Fitting a minibinder to a greasy patch with a charged rim

The target, an HTH arsR-type domain-containing protein from Actinomycetes, poses a problem of mixed chemistry. Proline, leucine, methionine and tyrosine form a nonpolar patch beside histidines and charged side chains, so a binder must cover the patch while accommodating its polar neighbours. All structures and binding outcomes here are computed, not measured.

Target sequence: MQAMNSEELLAFLAAVGHAQRLRIIKELATGTLYVSELARRLGVSRPLLYMHLERLEKAGLVIGRLELSDDGKALKYFELAPFDVQLNVDTILTAARLDGADAQRDGSGEAGKHSPKGTPQ

Starting binder, 72 residues: DYSYYFRRHYNALRALFEIAKAARGDPAVREAAKDIGLDIREEFMRNRELSREEREAFEELFDEFARFILSQ

The predicted pose of the binder on its target:
């Protein structure tokens, strides 16, 4: 299980902490979807959907991809990035400990101290 | 005729949109405006008594706002 510092934990919680983003995750759990189909399933406009997808993508929870159609139009689609986060008291205590360890190791806070590959951030 | 509930939320979104345009290119304002705009929309849509005209007018403004945010 990949441990998260406080900044990483807060970013994850902010990303999943919206009802529409939970619905997006639910829909993408069934498989990769074009933005048009995702918007149809959720009953939302594409601009609204993109604002939410941007937040999820920035957190590493979804992966946006581009495909050229036969007529050369760019078609955007999304898939769910794998993640498995347990949230309990120990998760919080571990994050606090990692904050202290990161500060002690480099003498100053640096961005990107934990950059796990292949896991949501 | 638009209700006070509609006008309150619509004007809040317009004011937010003007702030975002005035601060074009500032990433912190962009992200804050995105969050605030989504919150205004969620609050507005909780009202089940909105007329079709009121809902459509608000959604049109919101989509314009969202397209502006996304273009940055």
């Amino acid at each position: 299980m990949q441990a998260m510092n406080s900044e990483e934990l807060l970013a994850f919680l902010a990303a999943v902490g919206h009802a529409q983003r939970l619905r997006i995750i639910k829909e993408l759990a069934t498989g990769t979807l074009y933005v048009s189909e995702l918007a149809r399933r959720l009953g939302v406009s594409r601009p609204l959907l993109y604002m939410h997808l941007e937040r999820l993508e920035k957190a590493g929870l979804v992966i946006g991809r581009l495909e050229l159609s036969d007529d050369g139009k760019a078609l955007k689609y999304f898939e769910l990035a794998p993640f498995d986060v347990q949230l309990n008291v120990d998760t919080i205590l571990t994050a606090a400990r990692l904050d202290g360890a990161d500060a002690q190791r480099d003498g100053s806070g640096e961005a990107g101290k934990h950059s796990p590959k292949g896991t949501p951030q | 005729d638009y209700s006070y509930y509609f006008r309150r939320h619509y004007n809040a979104l317009r004011a937010l949109f003007e702030i975002a345009k005035a601060a074009r290119g500032d990433p912190a304002v962009r992200e804050a405006a995105k969050d605030i705009g989504l919150d205004i929309r969620e609050e507005f849509m909780r009202n089940r008594e909105l007329s079709r005209e009121e809902r459509e007018a608000f959604e049109e403004l919101f989509d314009e706002f969202a397209r502006f945010i996304l273009s940055q």

The binder presents helix 2 and helix 3 to the site. Each round makes substitutions in the best design so far, initially this starting binder.

1. In helix 3, binder Ala66 and Leu70 rest on target Pro47 and Met51, with Leu70 also reaching Tyr50. Are A66D and L70M likely to strengthen binding? No, they probably weaken it greatly. No reliable pose emerges, perhaps because aspartate brings a charge onto nonpolar surface.

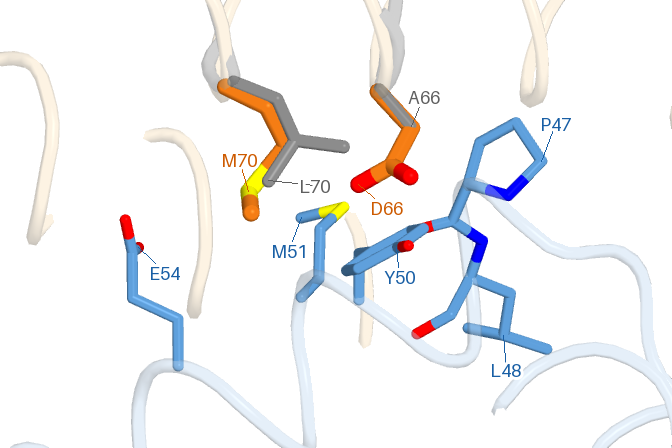
A66D and L70M overlaid on the earlier pose near target Pro47, Tyr50 and Met51, with old side chains gray, new ones orange and target residues blue. Dashes in these pictures mark polar contacts in a single prediction; the text follows the consensus of the predictions, so the two can differ.

2. Binder Arg30, in helix 2, forms a salt bridge with target Glu54, while Leu70 covers the patch. Would you expect R30N with L70F to destabilise the complex? Yes, likely by a wide margin. The binder cannot be placed with confidence. Asparagine gives up the charge pairing, and phenylalanine may fit leucine's space poorly.

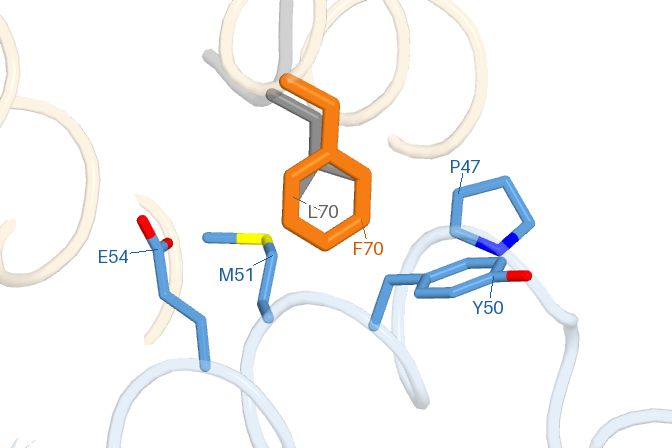
L70F beside target Pro47, Tyr50, Met51 and Glu54.

3. Binder Glu31 pairs with target Lys58 but lies near the like-charged Glu54. Binder Glu42 grazes target His18, and binder Asp63 hydrogen-bonds to target Ser45 while touching Pro47. Are E31D, E42R and D63S likely to hurt the interaction? Yes, likely severely. The pose becomes uncertain, possibly because arginine faces a positive rim or serine cannot preserve the hydrogen bond.

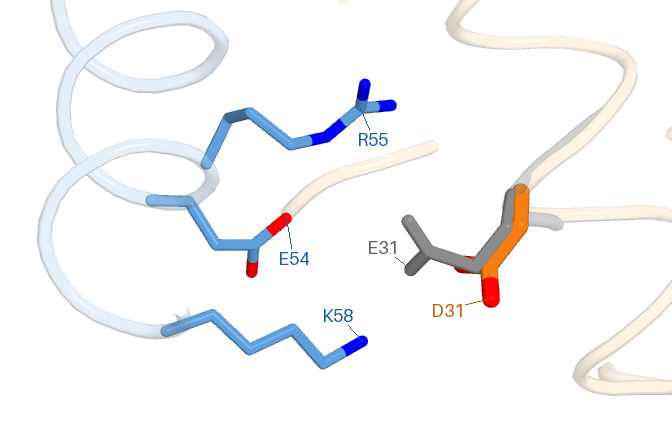
E31D overlaid on the earlier pose near target Glu54, Arg55 and Lys58.

4. Binder Arg41 lies against target Leu48, while binder Asp63 and Ala66 meet target Pro47. Do R41F, D63I and A66F improve binding, or are they a liability? They are a large predicted liability, leaving no dependable pose. Isoleucine cannot hydrogen-bond to target Ser45, and a ring at 66 may hold the helix off the surface.

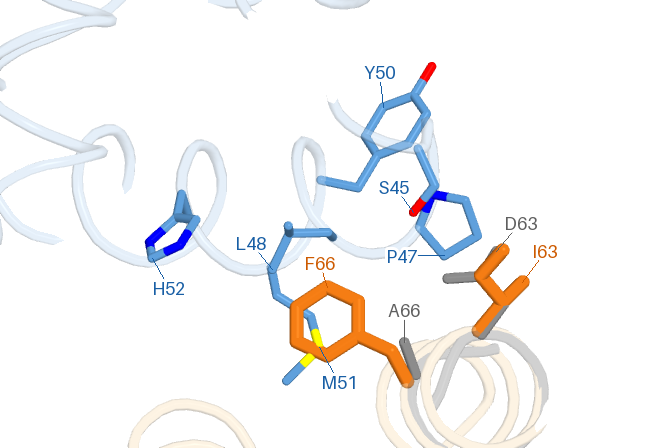
A66F and D63I overlaid on the earlier pose near target Ser45, Pro47 and Met51.

5. Binder Arg30 and Asp35 pair with target Glu54 and Arg55 respectively, and Ala66 sits on the patch. Do R30V, D35E and A66E leave binding better or worse? Much worse, by prediction, with no credible placement. Valine cannot form a salt bridge, and glutamate at 66 would probably be costly to bury.

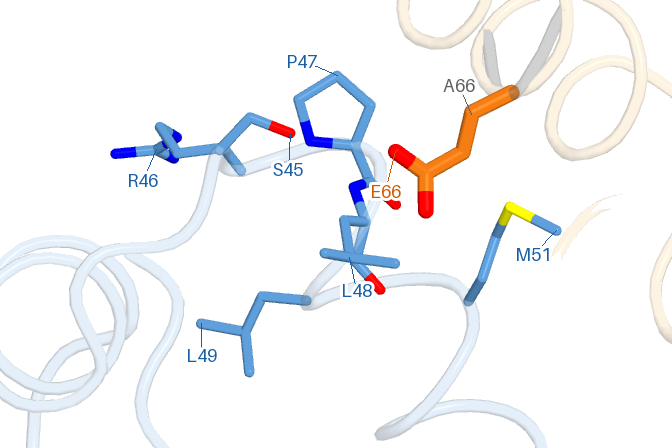
A66E overlaid on the earlier pose near target Pro47, Leu48 and Met51.

6. Binder Lys34 lies on target Met51 and pairs with Glu54, while binder Asp63 bonds to target Ser45. Are K34Y and D63E likely to strengthen binding? No, they probably weaken it sharply. The arrangement is unresolved. Tyrosine may be too bulky, or glutamate too long to keep the hydrogen bond.

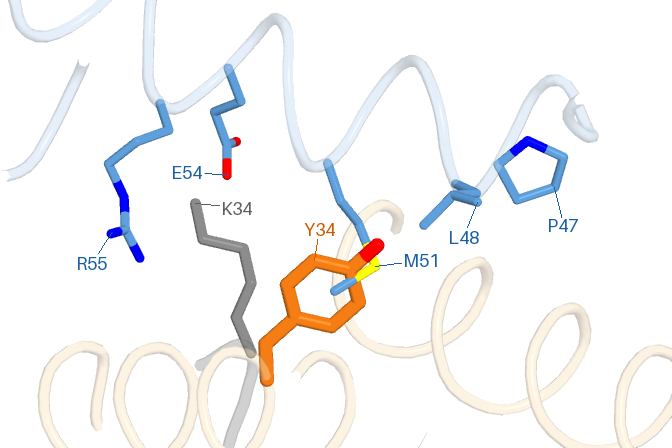
K34Y overlaid on the earlier pose near target Met51, Glu54 and Arg55.

7. Binder Arg24, in a loop, has no steady target contact. Binder Lys34 meets target Met51 and Glu54, and binder Arg67 touches target Pro47. Would you expect R24P, K34A and R67L to destabilise the complex? No, it is likely stabilised, and all three carry forward. Binder Pro24 still makes no steady contact, Ala34 only brushes target Met51, and Leu67 packs against target Pro47. Binder Glu31 also loses its close approach to target Glu54. Less repulsion and a nonpolar partner for the proline may outweigh the lost salt bridge, though no substitution can be credited alone.

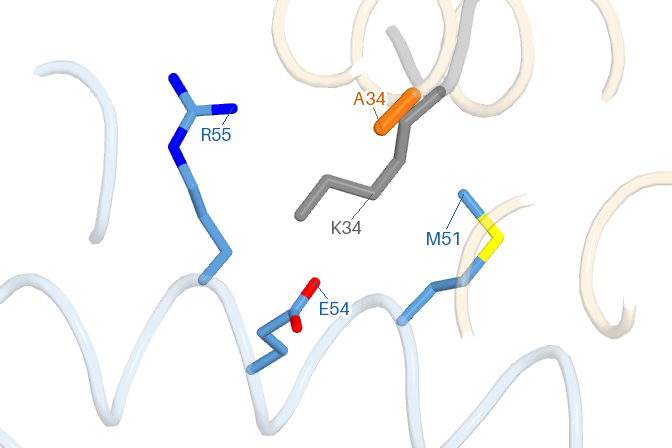
K34A beside target Met51, Glu54 and Arg55.

8. Binder Arg41 contacts target Leu48, and binder Phe65 skims target Met51. Are R41D and F65L likely to hurt the interaction? Yes, likely badly. No trustworthy pose remains. Aspartate's short, charged side chain may suit a leucine neighbour poorly, while Phe65 could help support the binder's own fold.

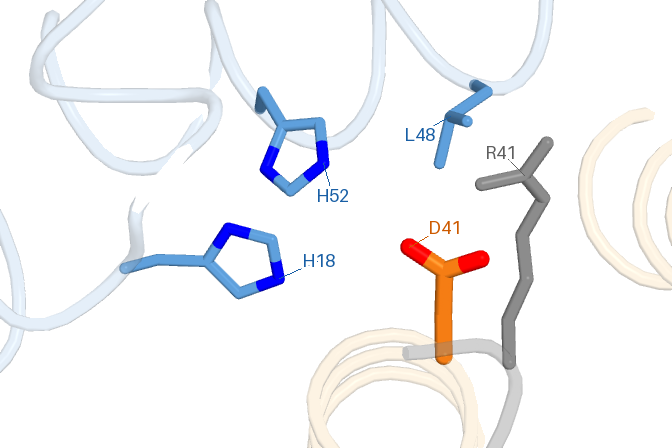
R41D near target His18, Leu48 and His52.

9. Binder Glu31 pairs with target Lys58, and binder Leu70 covers target Pro47, Tyr50 and Met51. Do E31M and L70M improve binding, or are they a liability? The prediction is a large liability. Binder Met31 has no steady partner, while Met70 keeps target Tyr50 and Met51 but trades Pro47 for Glu54. The lost salt bridge, the altered packing or both could be responsible.

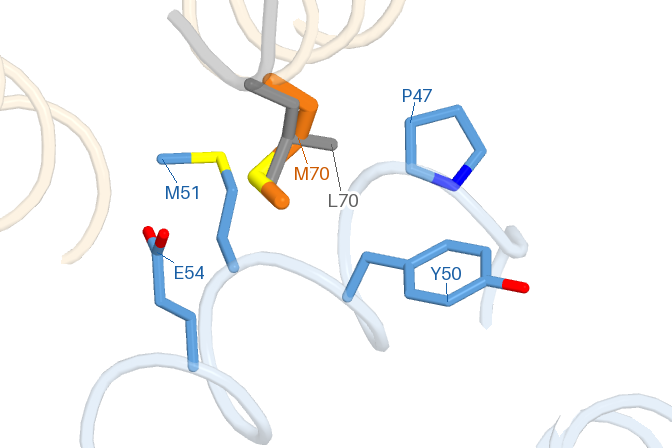
L70M beside target Pro47, Tyr50, Met51 and Glu54.

10. Binder Asp63, Ala66 and Leu67 all touch target Pro47. Do D63L, A66Q and L67Y leave binding better or worse? Far worse, the model suggests, and the pose is unreliable. Larger side chains probably crowd the proline, and leucine at 63 cannot hydrogen-bond to target Ser45.

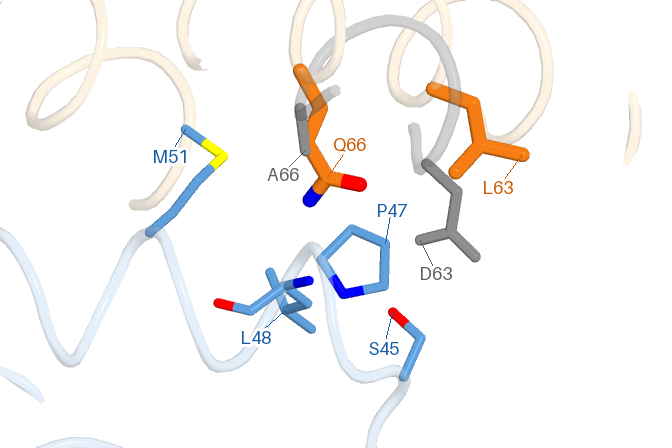
A66Q and D63L near target Ser45, Pro47, Leu48 and Met51.

11. Binder Leu38, in helix 2, nestles against target Met51 and His52. Binder Arg41 meets target Leu48, and binder Asp63 bonds to target Ser45. Are L38E, R41Q and D63E likely to strengthen binding? No, they probably weaken it greatly. No convincing complex forms, plausibly because a carboxylate replaces a central nonpolar contact.

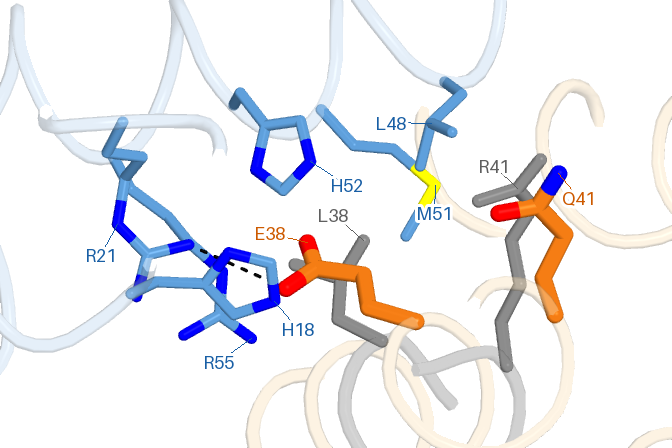
L38E and R41Q near target Leu48, Met51 and His52.

12. Binder Phe62, in helix 3, spans target Leu48 and Met51, and binder Leu70 reaches target Tyr50. Would you expect F62A with L70F to destabilise the complex? Yes, likely severely. The placement is again doubtful. Alanine probably leaves a gap that added bulk two turns away cannot fill.

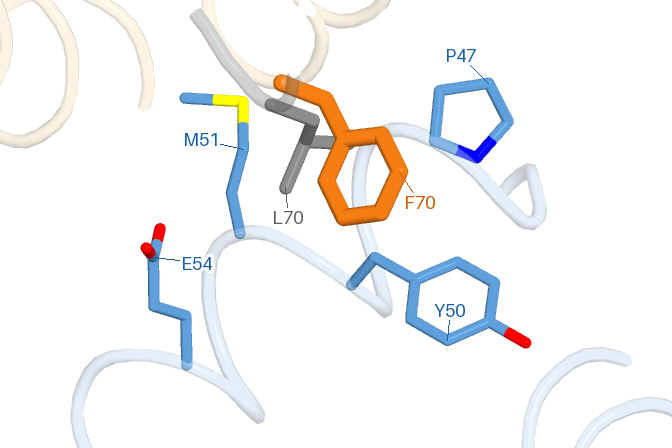
L70F near target Pro47, Tyr50 and Met51.

13. Binder Arg41 touches target Leu48, and binder Leu70 lies on target Pro47, Tyr50 and Met51. Are R41N and L70I likely to hurt the interaction? No, it probably stays about the same, and the best design so far is kept. Binder Asn41 still meets target Leu48, while Ile70 holds target Pro47 and Tyr50 but loses Met51. A backbone hydrogen bond appears between binder Leu38 and target His18, perhaps offsetting that loss.

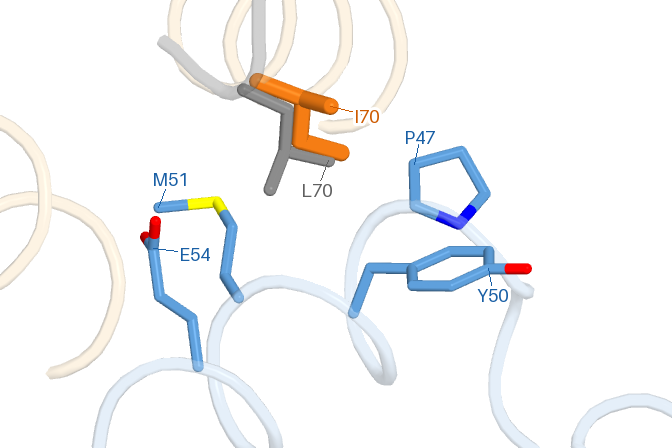
L70I beside target Pro47, Tyr50, Met51 and Glu54.

14. Binder Asp35 forms a salt bridge with target Arg55, and binder Glu42 now rests on target His18. Do D35S and E42N improve binding, or are they a liability? They are a predicted liability. The pose shifts, with binder Ser35 scarcely reaching target Arg55 and Asn42 staying on target His18. Removing both negative charges probably loosens the hold on this positive rim.

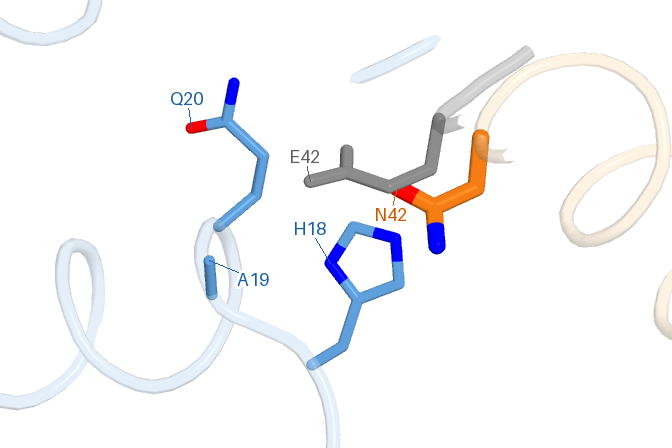
E42N near target His18, Ala19 and Gln20.

15. Binder Phe65 grazes target Met51, and binder Ala66 sits against both Met51 and Pro47 of the target. Do F65L and A66Q leave binding better or worse? The computed result is much worse, without a dependable pose. Glutamine may not fit alanine's space, although F65L also featured in round 8 and could share the blame.

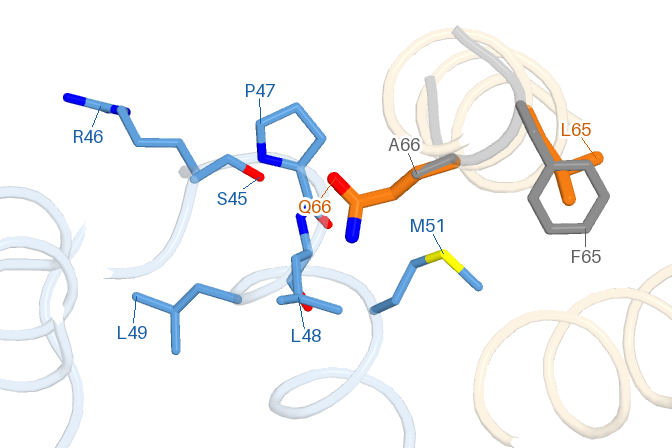
A66Q and F65L overlaid on the earlier pose near target Pro47, Leu48 and Met51.

16. Binder Leu38 contacts target Met51 and His52, binder Glu42 meets target His18, and Ala66 faces the patch. Are L38F, E42S and A66V likely to strengthen binding? No, they probably weaken it sharply. The binder finds no clear position. Phenylalanine and valine are both nonpolar, so shape may matter as much as greasiness, though serine also removes a rim charge.

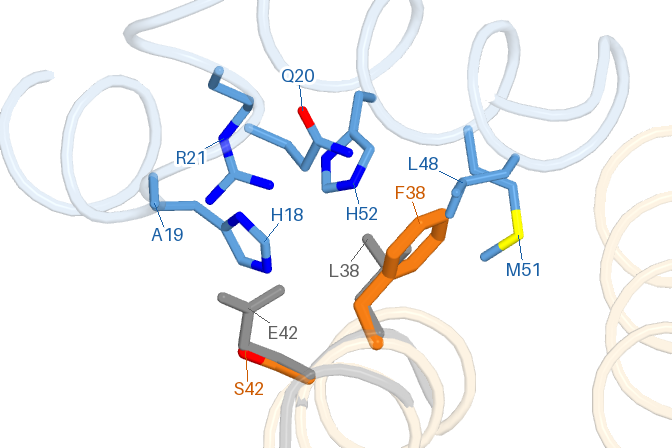
L38F and E42S overlaid on the earlier pose near target His18, Met51 and His52.

17. Binder Leu38 and Ala66 approach target Met51 from different helices. Would you expect L38G with A66R to destabilise the complex? Yes, likely by a great deal. No reliable pose survives. Glycine removes packing and can loosen a helix, while arginine brings bulk and charge to a seemingly tight spot.

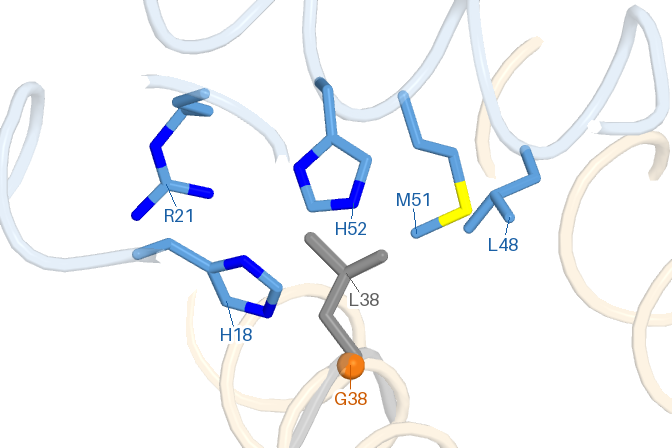
L38G overlaid on the earlier pose near target His18, Met51 and His52.

18. Binder Glu31 pairs with target Lys58, and binder Arg41 lies on target Leu48. Are E31D and R41H likely to hurt the interaction? No, they should actually help, and both carry forward. Binder Asp31 and His41 keep the same partners. Elsewhere, binder Leu38 gains a backbone hydrogen bond to target His18, and binder Glu42 gains a salt bridge to target Arg23. The hydrogen bond also appeared with Asn41, so a shorter side chain here may let helix 2 settle closer. Shortness cannot be sufficient, since the aspartate and glutamine variants fared poorly, albeit alongside other substitutions.

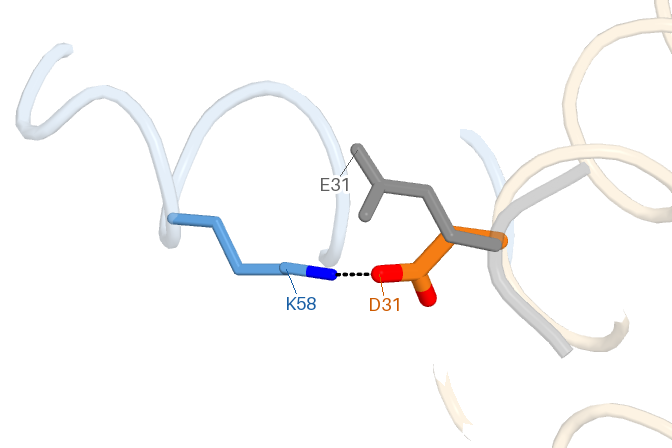
E31D beside target Lys58.

19. Binder Leu38 packs against target Met51 and His52 and bonds through its backbone to His18, while binder Phe62 covers target Leu48 and Met51. Do L38R and F62Y improve binding, or are they a liability? They are a large predicted liability, and the pose becomes uncertain. Burying arginine's charge or tyrosine's hydroxyl on the patch is probably costly.

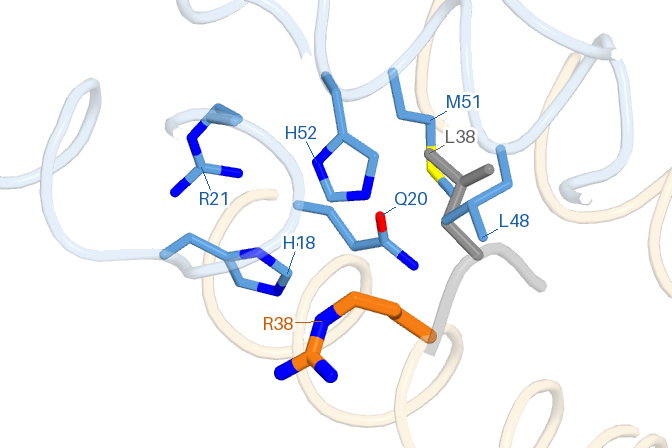
L38R near target His18, Arg21, Met51 and His52.

The best design overall comes from round 18 and carries R24P, E31D, K34A, R41H and R67L. It has a confidently modelled interface and is predicted to bind far better than the start.

Final sequence: DYSYYFRRHYNALRALFEIAKAAPGDPAVRDAAADIGLDIHEEFMRNRELSREEREAFEELFDEFALFILSQ

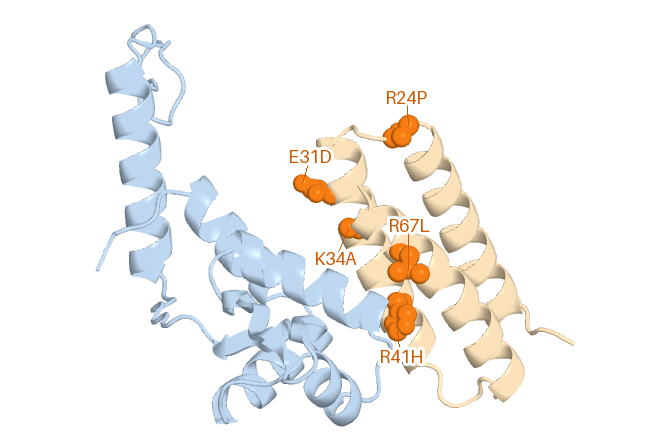
The final complex, with the target pale blue, the binder pale orange and side chains that differ from the start as orange spheres.

The predictions favor a close nonpolar fit over target Pro47, Leu48, Tyr50 and Met51. The binder supplies it with leucine at 38, phenylalanine at 62, a small alanine at 66, leucine at 67, and Ile69 and Leu70. Isoleucine at 70 appears tolerable. Alanine at 34 and histidine at 41 belong to the favored combinations.

Around the rim, the predictions favor binder acids at 31, 35 and 42, facing target Lys58, Arg55 and Arg23 respectively. Binder Arg30 pairs with target Glu54, despite lying near Lys58. Hydrogen bonds from binder Asp63 to target Ser45, and from the binder's Leu38 backbone to target His18, complete the interface.

The predictions argue against enlarging binder Ala66, replacing Leu38, Phe62 or Asp63, putting charge on the patch, or stripping acids from the rim. Every round combines substitutions, so these preferences are inferred from groups of changes.